The target is an iron-sulfur cluster biosynthesis family protein from Lactobacillus.

Target sequence: MSNSETVNVNIKSAAADKVKNQVEDGQIVLLSLNDGSNKYSDVGGSCAAGSRFQFVILDKQDPDFSIEVENNAGLKIYTSPAEMQYLGNDLVVDVKNAAMSLSDDSGVIDGAMTINEYKPSDQ

Starting antibody Fv, numbered sequentially along each chain: VH: QVQLVQSGAEVKKPGASVKVSCKASGFTFTYYGMHWVRQAPGQRLEWMGWILPKYDYTIYDAKFQGRVTITRDTSASTAYMELSSLRSEDTAVYYCARDGGGNPRLDVWGQGTLVTVSS VL: DIVMTQSPDSLAVSLGERATINCKSSQSLSLSGNTRNYLAWYQQKPGQPPKLLIYWASTRASGVPDRFSGSGSGTDFTLTISSLQAEDVAVYYCKQNLRYHTFGGGTKVEIK

Co-folded model of the target and the binder:
């Protein structure tokens, strides 16, 4: 978990374009684990390892993801206490080798982040 | 002088509960997570769970789920671990340890609290 | 659950010689891609709490002497003490923190 009061992410232009192309007005974005620990995970079972991060696009805010992630891309981004255990200082989201990556002041956290849209009526 | 100071040793009978405190000083309590780890005599370290004090968010290891409760008092910069339905196998030294996330994990440890469970 | 296995259980090394401790996890301790490895090493002396030596597999914690180094990735990790000192007699634990926290069984290091 970061040793500061707020969570902030610098989203590089290529990554911002990828995310904004999928986000409609009024939608929010979760910075979420995709490891089976939450309902947005597409990994089955609680014992799965192979954790990765994703941006999850939602129509409504989820009260379990109430930690605001400040950013330079004008996006409404939230995370939860669970994700905080993997996030350091100076978070950056960028596109490297055609893949979206998440890093902090100590290096790459996830080199293959995904963007997924969550529709609760079908899921 | 970052430190964690734990409450004193306890002697308990089987079936009782114990609550161990861990008072933080020298750092901002709500910026860090707090873990509880125990060690039975001659055995490996065993992680019990942790709390994020700012959010009152807890995770417990499955082995202790239902018996352990981790809480905090942010105004006192203090975390607590309560273990119920004690058995002789719960005799151990109980540690609290700080977690900074992107900083080193479990980098500052309390001095430990011996809990002895005997009939 | 991630299982952590250390070897050897105990190790006797002459002063000034190299001590090597191995740690194996039941699954990779890295998130996808070439990311950090969620593996730490701790030293514990009798009657004391554990002390953090190495985190992210190879990063020395503040104040830890240069003779301690960590290496490895994925599922196989090594702690090396390049020139054993008398004060290094202790039990050494690896710990994963990719998902929750799990300690290895420990390796007791003694002077030969």
């Amino acid at each position: 978990m970061s040793n500061s009061e707020t969570v902030n992410v610098n989203i590089k232009s290529a990554a911002a374009d990828k995310v904004k192309n999928q986000v409609e007005d009024g939608q929010i974005v979760l910075l979420s684990l995709n490891d089976g620990s939450n309902k947005y995970s597409d990994v089955g079972g609680s014992c799965a390892a192979g954790s990765r991060f994703q941006f999850v696009i939602l129509d409504k805010q989820d009260p379990d993801f109430s930690i605001e992630v400040e950013n330079n891309a004008g996006l409404k981004i939230y995370t939860s206490p669970a994700e905080m255990q993997y996030l350091g200082n100076d978070l950056v989201v960028d596109v490297k080798n055609a893949a979206m990556s998440l890093s902090d002041d100590s290096g790459v956290i996830d080199g293959a982040m995904t963007i997924n849209e969550y529709k609760p009526s079908d899921q | 002088q970052v430190q964690l100071v734990q409450s004193g040793a306890e002697v308990k009978k089987p079936g009782a509960s114990v609550k161990v405190s861990c008072k933080a000083s020298g750092f901002t309590f709500t910026y860090y997570g707090m873990h509880w780890v125990r060690q039975a005599p001659g055995q490996r370290l065993e992680w019990m769970g942790w709390i994020l004090p700012k959010y009152d968010y807890t995770i417990y290891d499955a082995k202790f789920q239902g018996r352990v409760t981790i809480t905090r008092d942010t105004s006192a910069s203090t975390a607590y671990m309560e273990l119920s339905s004690l058995r002789s196998e719960d005799t151990a030294v109980y540690y609290c340890a700080r977690d900074g996330g992107g900083n080193p994990r479990l980098d500052v440890w309390g001095q430990g609290t011996l809990v002895t469970v005997s009939s | 659950d991630i299982v952590m296995t250390q070897s050897p259980d105990s190790l006797a090394v002459s002063l000034g010689e190299r001590a090597t401790i191995n740690c194996k996890s039941s699954q990779s301790l890295s998130l996808s891609g070439n990311t950090r490895n969620y593996l730490a090493w701790y030293q514990q002396k009798p009657g004391q709490p554990p002390k953090l030596l190495i985190y992210w597999a190879s990063t020395r914690a503040s104040g830890v002497p240069d003779r301690f180094s960590g290496s490895g990735s994925g599922t196989d990790f090594t702690l090396t003490i390049s020139s054993l000192q008398a004060e290094d007699v202790a039990v050494y634990y690896c710990k994963q923190n990719l998902r929750y926290h799990t300690f290895g069984g420990g390796t007791k290091v003694e002077i030969k």

All structures and binding effects here come from computation rather than measurement.

## Trial 1: VH 100 and VL 32

According to the prediction, the variant with VH p.Gly100Val and VL p.Ser32Gly binds better than the starting design, and it becomes the baseline. (Binder residues carry VH or VL; all others are the target's.)

In CDR-H3, VH Gly100 grazes Asn3, whereas valine makes no steady contact. In CDR-L1, VL 32 trades a light touch on Ala112 for one on Gly50. VL Arg36 gains a hydrogen bond to the Gly107 backbone, while VH Tyr32 leaves Asn3 and VH Gly102 loses its backbone bond with Met1. Moving glycines may reshape both loops, but neither mutation can be credited alone.

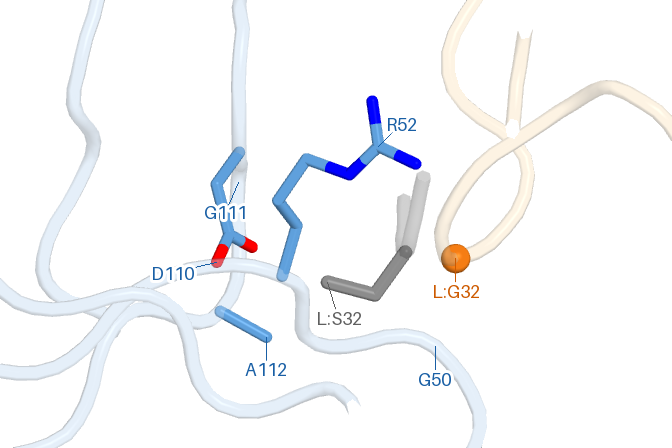
VL p.Ser32Gly near Gly50 and Ala112, with the old side chain gray, the new one orange and target residues blue. The close-ups each come from a single predicted structure, whose polar contacts are dashed; the discussion ignores those that don't recur across predictions.

## Trial 2: VH 55 and VL 32

With VH p.Tyr55Phe and VL p.Gly32Pro, predicted recognition of the target is far poorer, so the baseline stays.

In CDR-H2, phenylalanine keeps the tyrosine's packing against Ile67 and Pro81 and adds Met84. VL Pro32 brushes Gly111 and Ala112 instead of Gly50. VH Lys54 loses its hydrogen bond to the Glu5 backbone. Proline restricts the backbone and lacks an amide hydrogen, which may not suit CDR-L1, but the missing tyrosine hydroxyl could also matter.

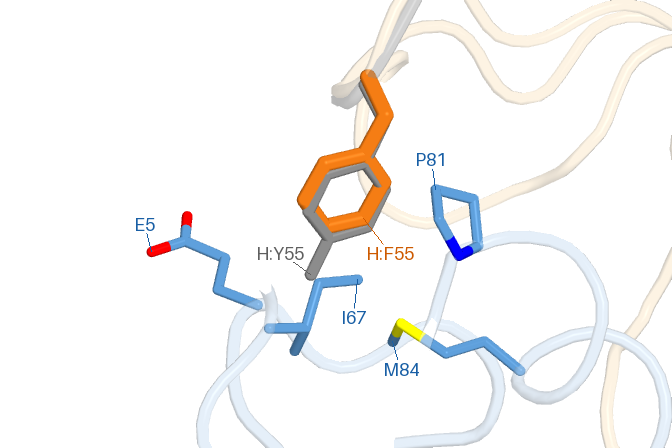
VH p.Tyr55Phe with Glu5, Ile67, Pro81 and Met84.

## Trial 3: VH 101 and VH 103

The variant with VH p.Gly101Arg and VH p.Asn103Ser is predicted to bind better, and both mutations enter the baseline.

VH Gly101 only skims Gln85, Leu87 and Gly88, while arginine reaches out to lie against Met84. VH 103 gives up a faint contact with Gln85. Elsewhere, VH Tyr31 packs against Glu5, and VL Asn34 bonds to the Val108 backbone. Arginine's long aliphatic stem plausibly suits methionine, although the two mutations are not tested separately.

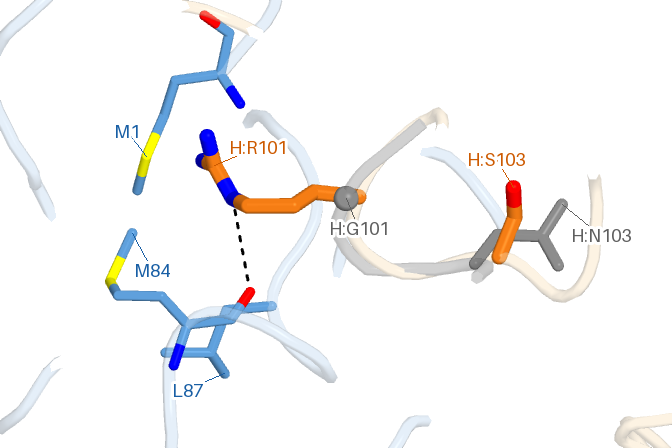
VH p.Gly101Arg and p.Asn103Ser with Met1, Met84 and Leu87.

## Trial 4: VL 33

VL p.Gly33Ser probably leaves binding indistinguishable from the baseline, and it is not kept.

This CDR-L1 glycine grazes Val108, and serine has no steady partner. VL Tyr38 gains packing against Tyr86, while VL Arg99 loses its salt bridge with Asp35. These changes may offset each other, or both may be minor.

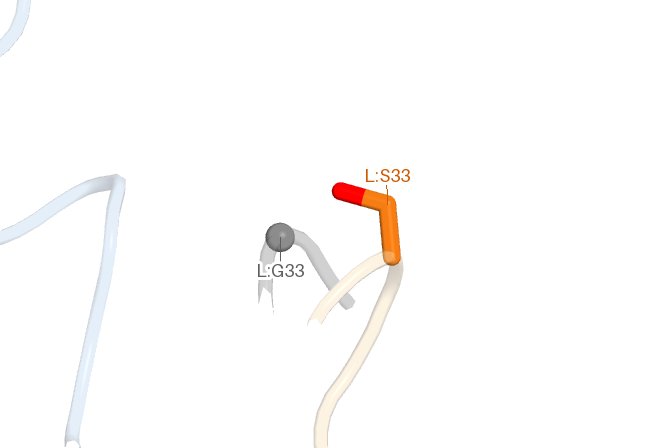
VL p.Gly33Ser, with the old binder laid onto the new pose and no target residue close enough to draw.

## Trial 5: VH 31 and VL 33

The variant with VH p.Tyr31Arg and VL p.Gly33Ser should bind about as well as the baseline, which stays.

In CDR-H1, VH Tyr31 rests against Ser2, Asn3 and Glu5, but arginine finds no lasting contact. VL 33 again loses its touch on Val108. Packing against the target's N-terminus seems to contribute little, perhaps because chain ends are often mobile.

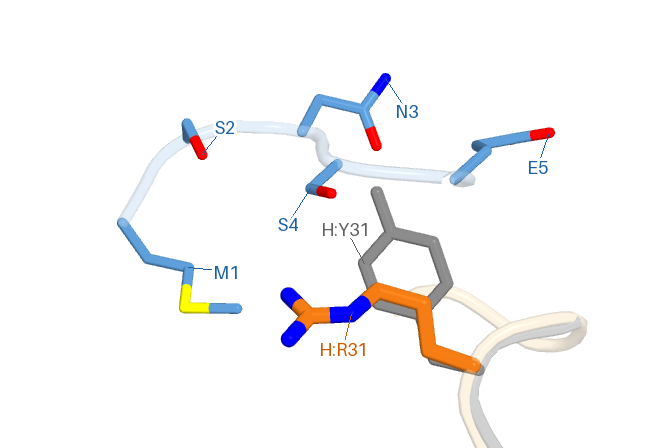
VH p.Tyr31Arg beside target residues Met1 to Glu5.

## Trial 6: VH 31 and VL 35

After VH p.Tyr31Arg and VL p.Thr35Gly, predicted binding deteriorates, and the pair is dropped.

This time VH Arg31 replaces the tyrosine's packing with a salt bridge to Glu5. VL Thr35 has no steady contact, and glycine only brushes Val108. However, neighboring VL Asn34 loses its packing against Val108 and its hydrogen bonds to the Val108 and Ile109 backbone. Since the arginine is tolerated in trial 5, suspicion falls on the glycine, which may loosen CDR-L1.

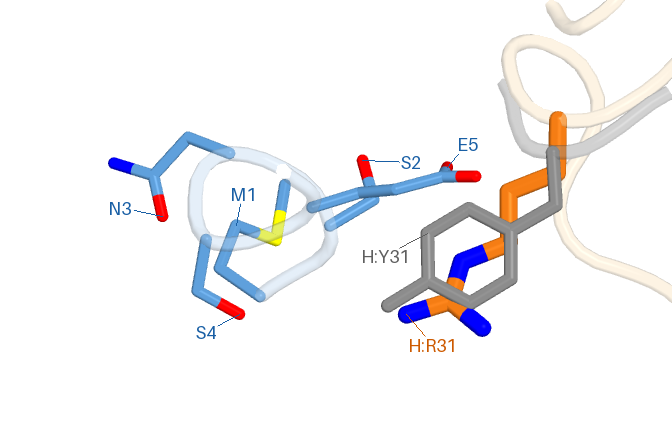
VH p.Tyr31Arg with Met1, Ser2, Asn3, Ser4 and Glu5.

## Trial 7: VL 33

According to the prediction, the VL p.Gly33Asn variant binds no differently from the baseline, so glycine stays.

Like serine, asparagine gives up the slight contact with Val108 and makes no steady replacement. In this pose, the position appears to accept small polar side chains without using them.

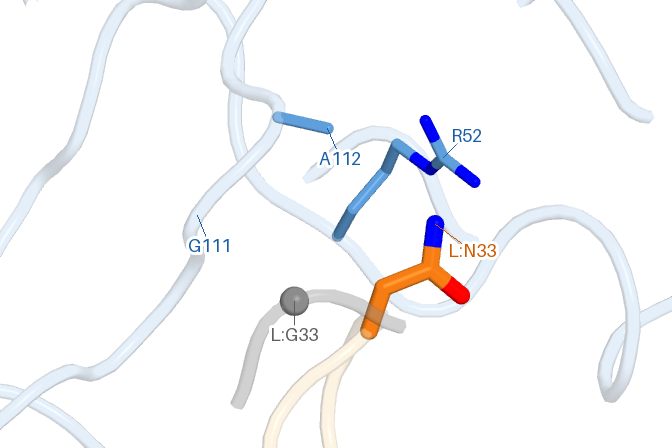
VL p.Gly33Asn with Arg52, Gly111 and Ala112.

## Trial 8: VH 50 and VL 27

With VH p.Trp50Ser and VL p.Gln27Val, modelled recognition of the target is intact but no better, and neither is kept.

VH Trp50, in CDR-H2, lies against Gln85, a contact the much shorter serine loses. VL 27, in CDR-L1, has no steady contact as either residue. The tryptophan's packing therefore looks dispensable, unless the valine compensates indirectly.

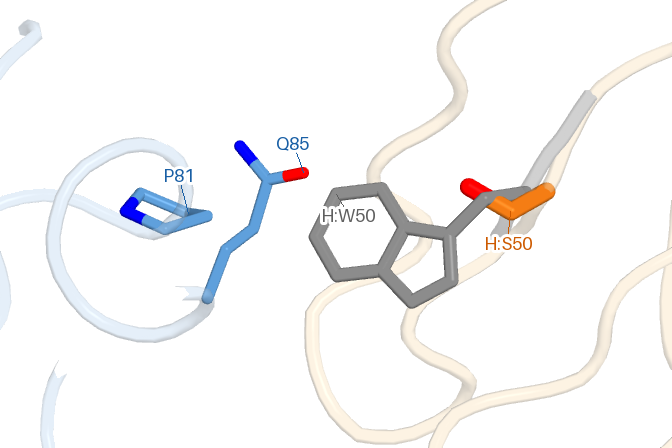
VH p.Trp50Ser with Pro81 and Gln85.

## Trial 9: VL 38

The VL p.Tyr38Leu variant is predicted to bind better, and it becomes the baseline.

The CDR-L1 tyrosine only grazes Tyr86 and Ile109, whereas leucine packs against Tyr86, and the pose shifts. VH Pro104 also meets Tyr86, VH Lys54 packs against Glu5, and VL Ser28 bonds to the Ala49 backbone. In exchange, VH Tyr55 leaves Pro81, VL Leu31 leaves Arg52, and VL Asn34 loses its bond to Val108. A smaller hydrophobic side chain may let the Tyr86 ring settle between VH and VL.

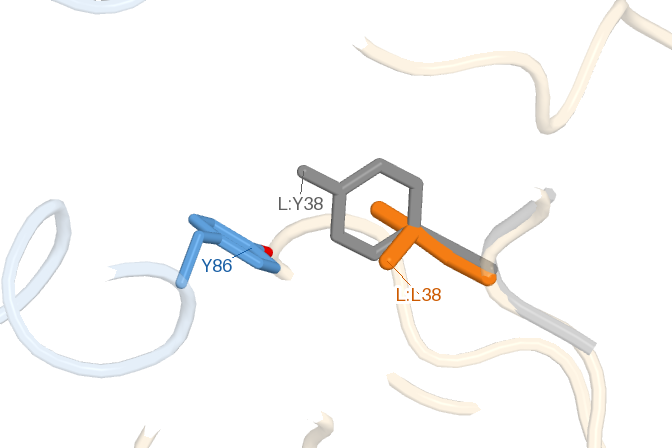
VL p.Tyr38Leu with Tyr86, the old binder laid onto the new pose.

## Trial 10: VH 52

VH p.Leu52Arg probably makes no difference to binding, and the baseline stays.

Both leucine and arginine pack against Pro81 from CDR-H2, suggesting that an aliphatic stretch is enough here. VH Tyr55 gains Met84 packing and a bond to the Glu5 backbone, and VH Tyr31 meets Ser4. Against this, hydrogen bonds from VH Arg101 to Asn89 and VL Ser28 to Ala49 disappear.

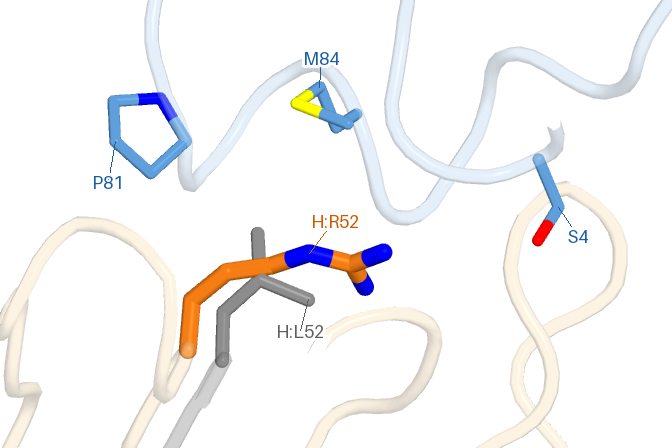
VH p.Leu52Arg with Ser4, Pro81 and Met84.

## Trial 11: VH 31

The VH p.Tyr31Arg variant should bind as well as the baseline, and it is not adopted.

Now tested alone, arginine exchanges the tyrosine's packing against Asn3 for a salt bridge with Glu5, while VL Ser28 loses its bond to Ala49. An exposed salt bridge often gains little, because both charges are already well solvated by water.

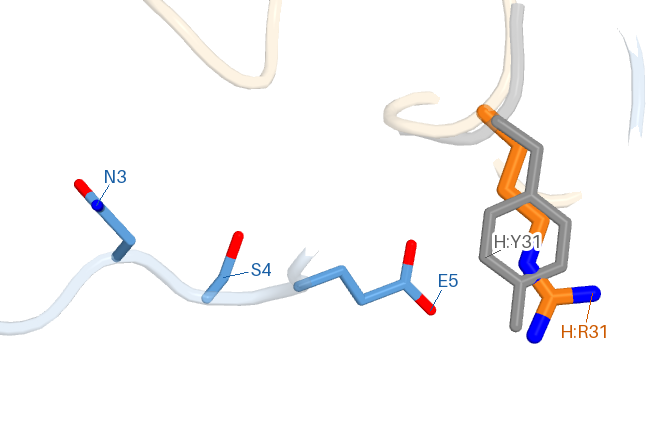
VH p.Tyr31Arg with Asn3, Ser4 and Glu5.

## Trial 12: VL 61

After VL p.Ala61Glu, computed binding remains comparable, and the baseline is unchanged.

Neither residue makes steady contact with the target from this CDR-L2 position. VH Lys54 loses its salt bridge with Glu5, a change the local contacts do not explain.

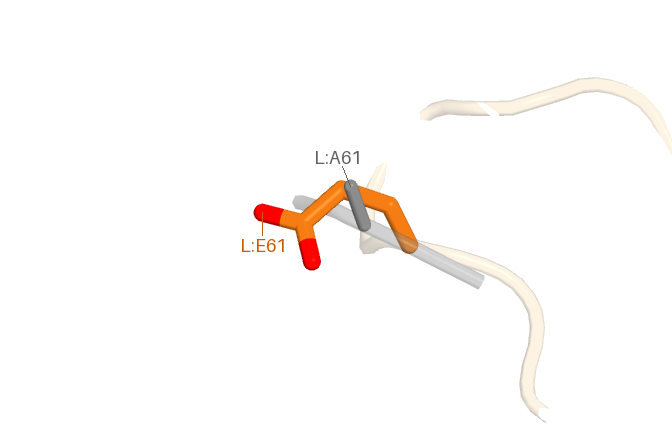
VL p.Ala61Glu, with no target residue close enough to draw.

## Trial 13: VL 33 and VL 97

According to the prediction, the variant with VL p.Gly33Ser and VL p.Asn97Ser binds worse than the baseline, so both are discarded.

In CDR-L3, VL Asn97 hydrogen-bonds through its backbone to Tyr86, which serine merely grazes. VL 33 goes from brushing Ser51 and Arg52 to brushing Gly50, Ser51 and Asp110 to Ala112. The pose shifts. Despite some new contacts, VH Pro104 leaves Tyr86, and VL Ser28 and VL Ser30 lose their bonds to the Ala49 and Ser51 backbone. The change at VL 97 is the likelier cause, though VL Ser33 is known to be tolerated only on the earlier baseline.

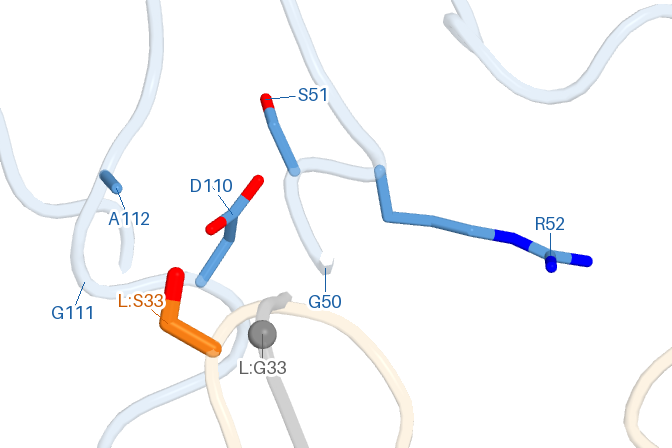
VL p.Gly33Ser with Gly50 to Arg52 and Asp110 to Ala112.

## Trial 14: VL 99

With VL p.Arg99Tyr, predicted recognition is intact but unimproved, so arginine stays.

This CDR-L3 arginine forms salt bridges with Asp35 and Glu83, hydrogen-bonds to Ser37, and packs against Ser37 and Ala82. Tyrosine instead lies along Asp35, Gly36 and Ser37, keeping the backbone bond to Tyr86. Aromatic packing can apparently stand in for the charge pairs.

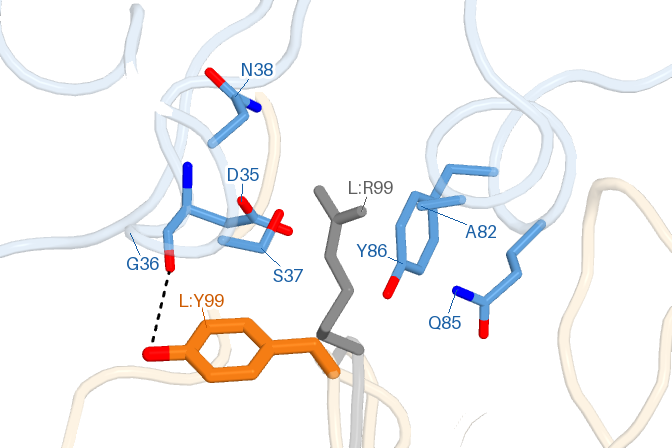
VL p.Arg99Tyr with Asp35 to Asn38, Ala82, Gln85 and Tyr86.

## Trial 15: VL 97

The VL p.Asn97Tyr variant is expected to bind worse, and the baseline stays.

VL 97 again loses its backbone bond to Tyr86, although VL Leu98 gains one. VL Ser28 loses its bond to Ala49, VL Arg99 its bond to Ser37, and VL Arg36 its packing against Ile109. Both a smaller and a larger replacement accompany poorer predictions, suggesting that asparagine helps position the loop.

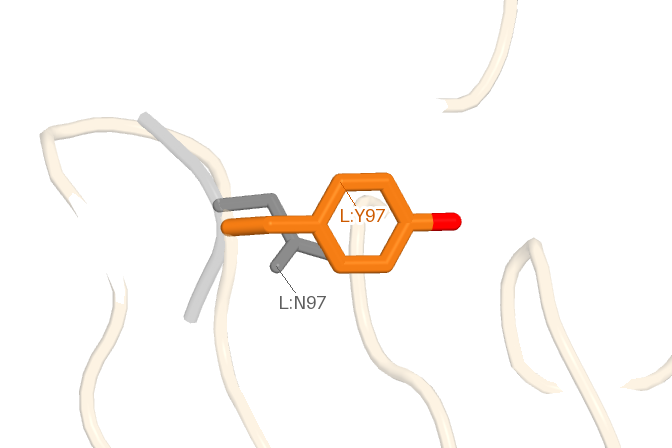
VL p.Asn97Tyr, with no target residue close enough to draw.

## What the target wants

The best design comes from trial 9. It carries VH p.Gly100Val, p.Gly101Arg and p.Asn103Ser with VL p.Ser32Gly and p.Tyr38Leu, and it is predicted to bind far better than the start, with a confidently modelled interface.

Final sequence: VH: QVQLVQSGAEVKKPGASVKVSCKASGFTFTYYGMHWVRQAPGQRLEWMGWILPKYDYTIYDAKFQGRVTITRDTSASTAYMELSSLRSEDTAVYYCARDVRGSPRLDVWGQGTLVTVSS VL: DIVMTQSPDSLAVSLGERATINCKSSQSLSLGGNTRNLLAWYQQKPGQPPKLLIYWASTRASGVPDRFSGSGSGTDFTLTISSLQAEDVAVYYCKQNLRYHTFGGGTKVEIK

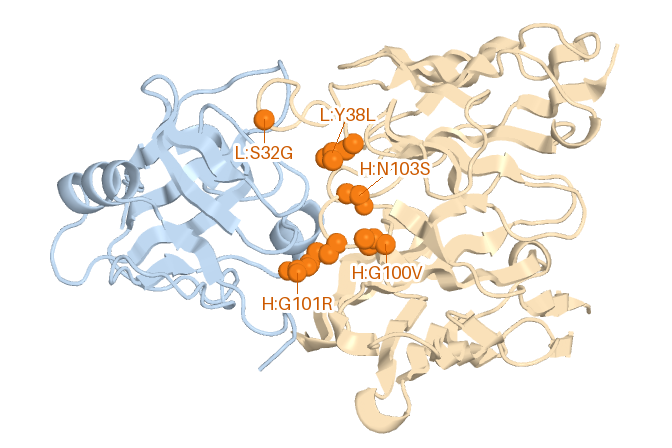
The final complex, with the target pale blue, the binder pale orange and side chains that differ from the start as orange spheres.

The predictions favor a close fit around Tyr86, on the target's helix. Leucine suits VL 38, joining VL Leu31 and VH Pro104 against the ring, while VL Asn97 and VL Arg99 bond to it through their backbones. VH Arg101, introduced together with VH Ser103, covers Met84 and bonds to Leu87 and Asn89. VH Tyr55 and VH Tyr57 supply aromatic packing against Ile67, Pro81 and Ala82.

They also favor a CDR-L1 that follows the target's loops. VL Ser28, VL Ser30 and VL Gly32 bond to the backbone at Ala49 and Ser51, VL Thr35 rests on Val108 and Ile109, and VL Arg36 pairs with Asp104.

VH 31, VH 52 and VL 99 tolerate the substitutions tried, and added charges bring no predicted gain at VH 31, VH 52 or VL 61. The predictions argue against replacing VL Asn97 and, less certainly because each comes with a second mutation, against VL Pro32, VH Phe55 and VL Gly35.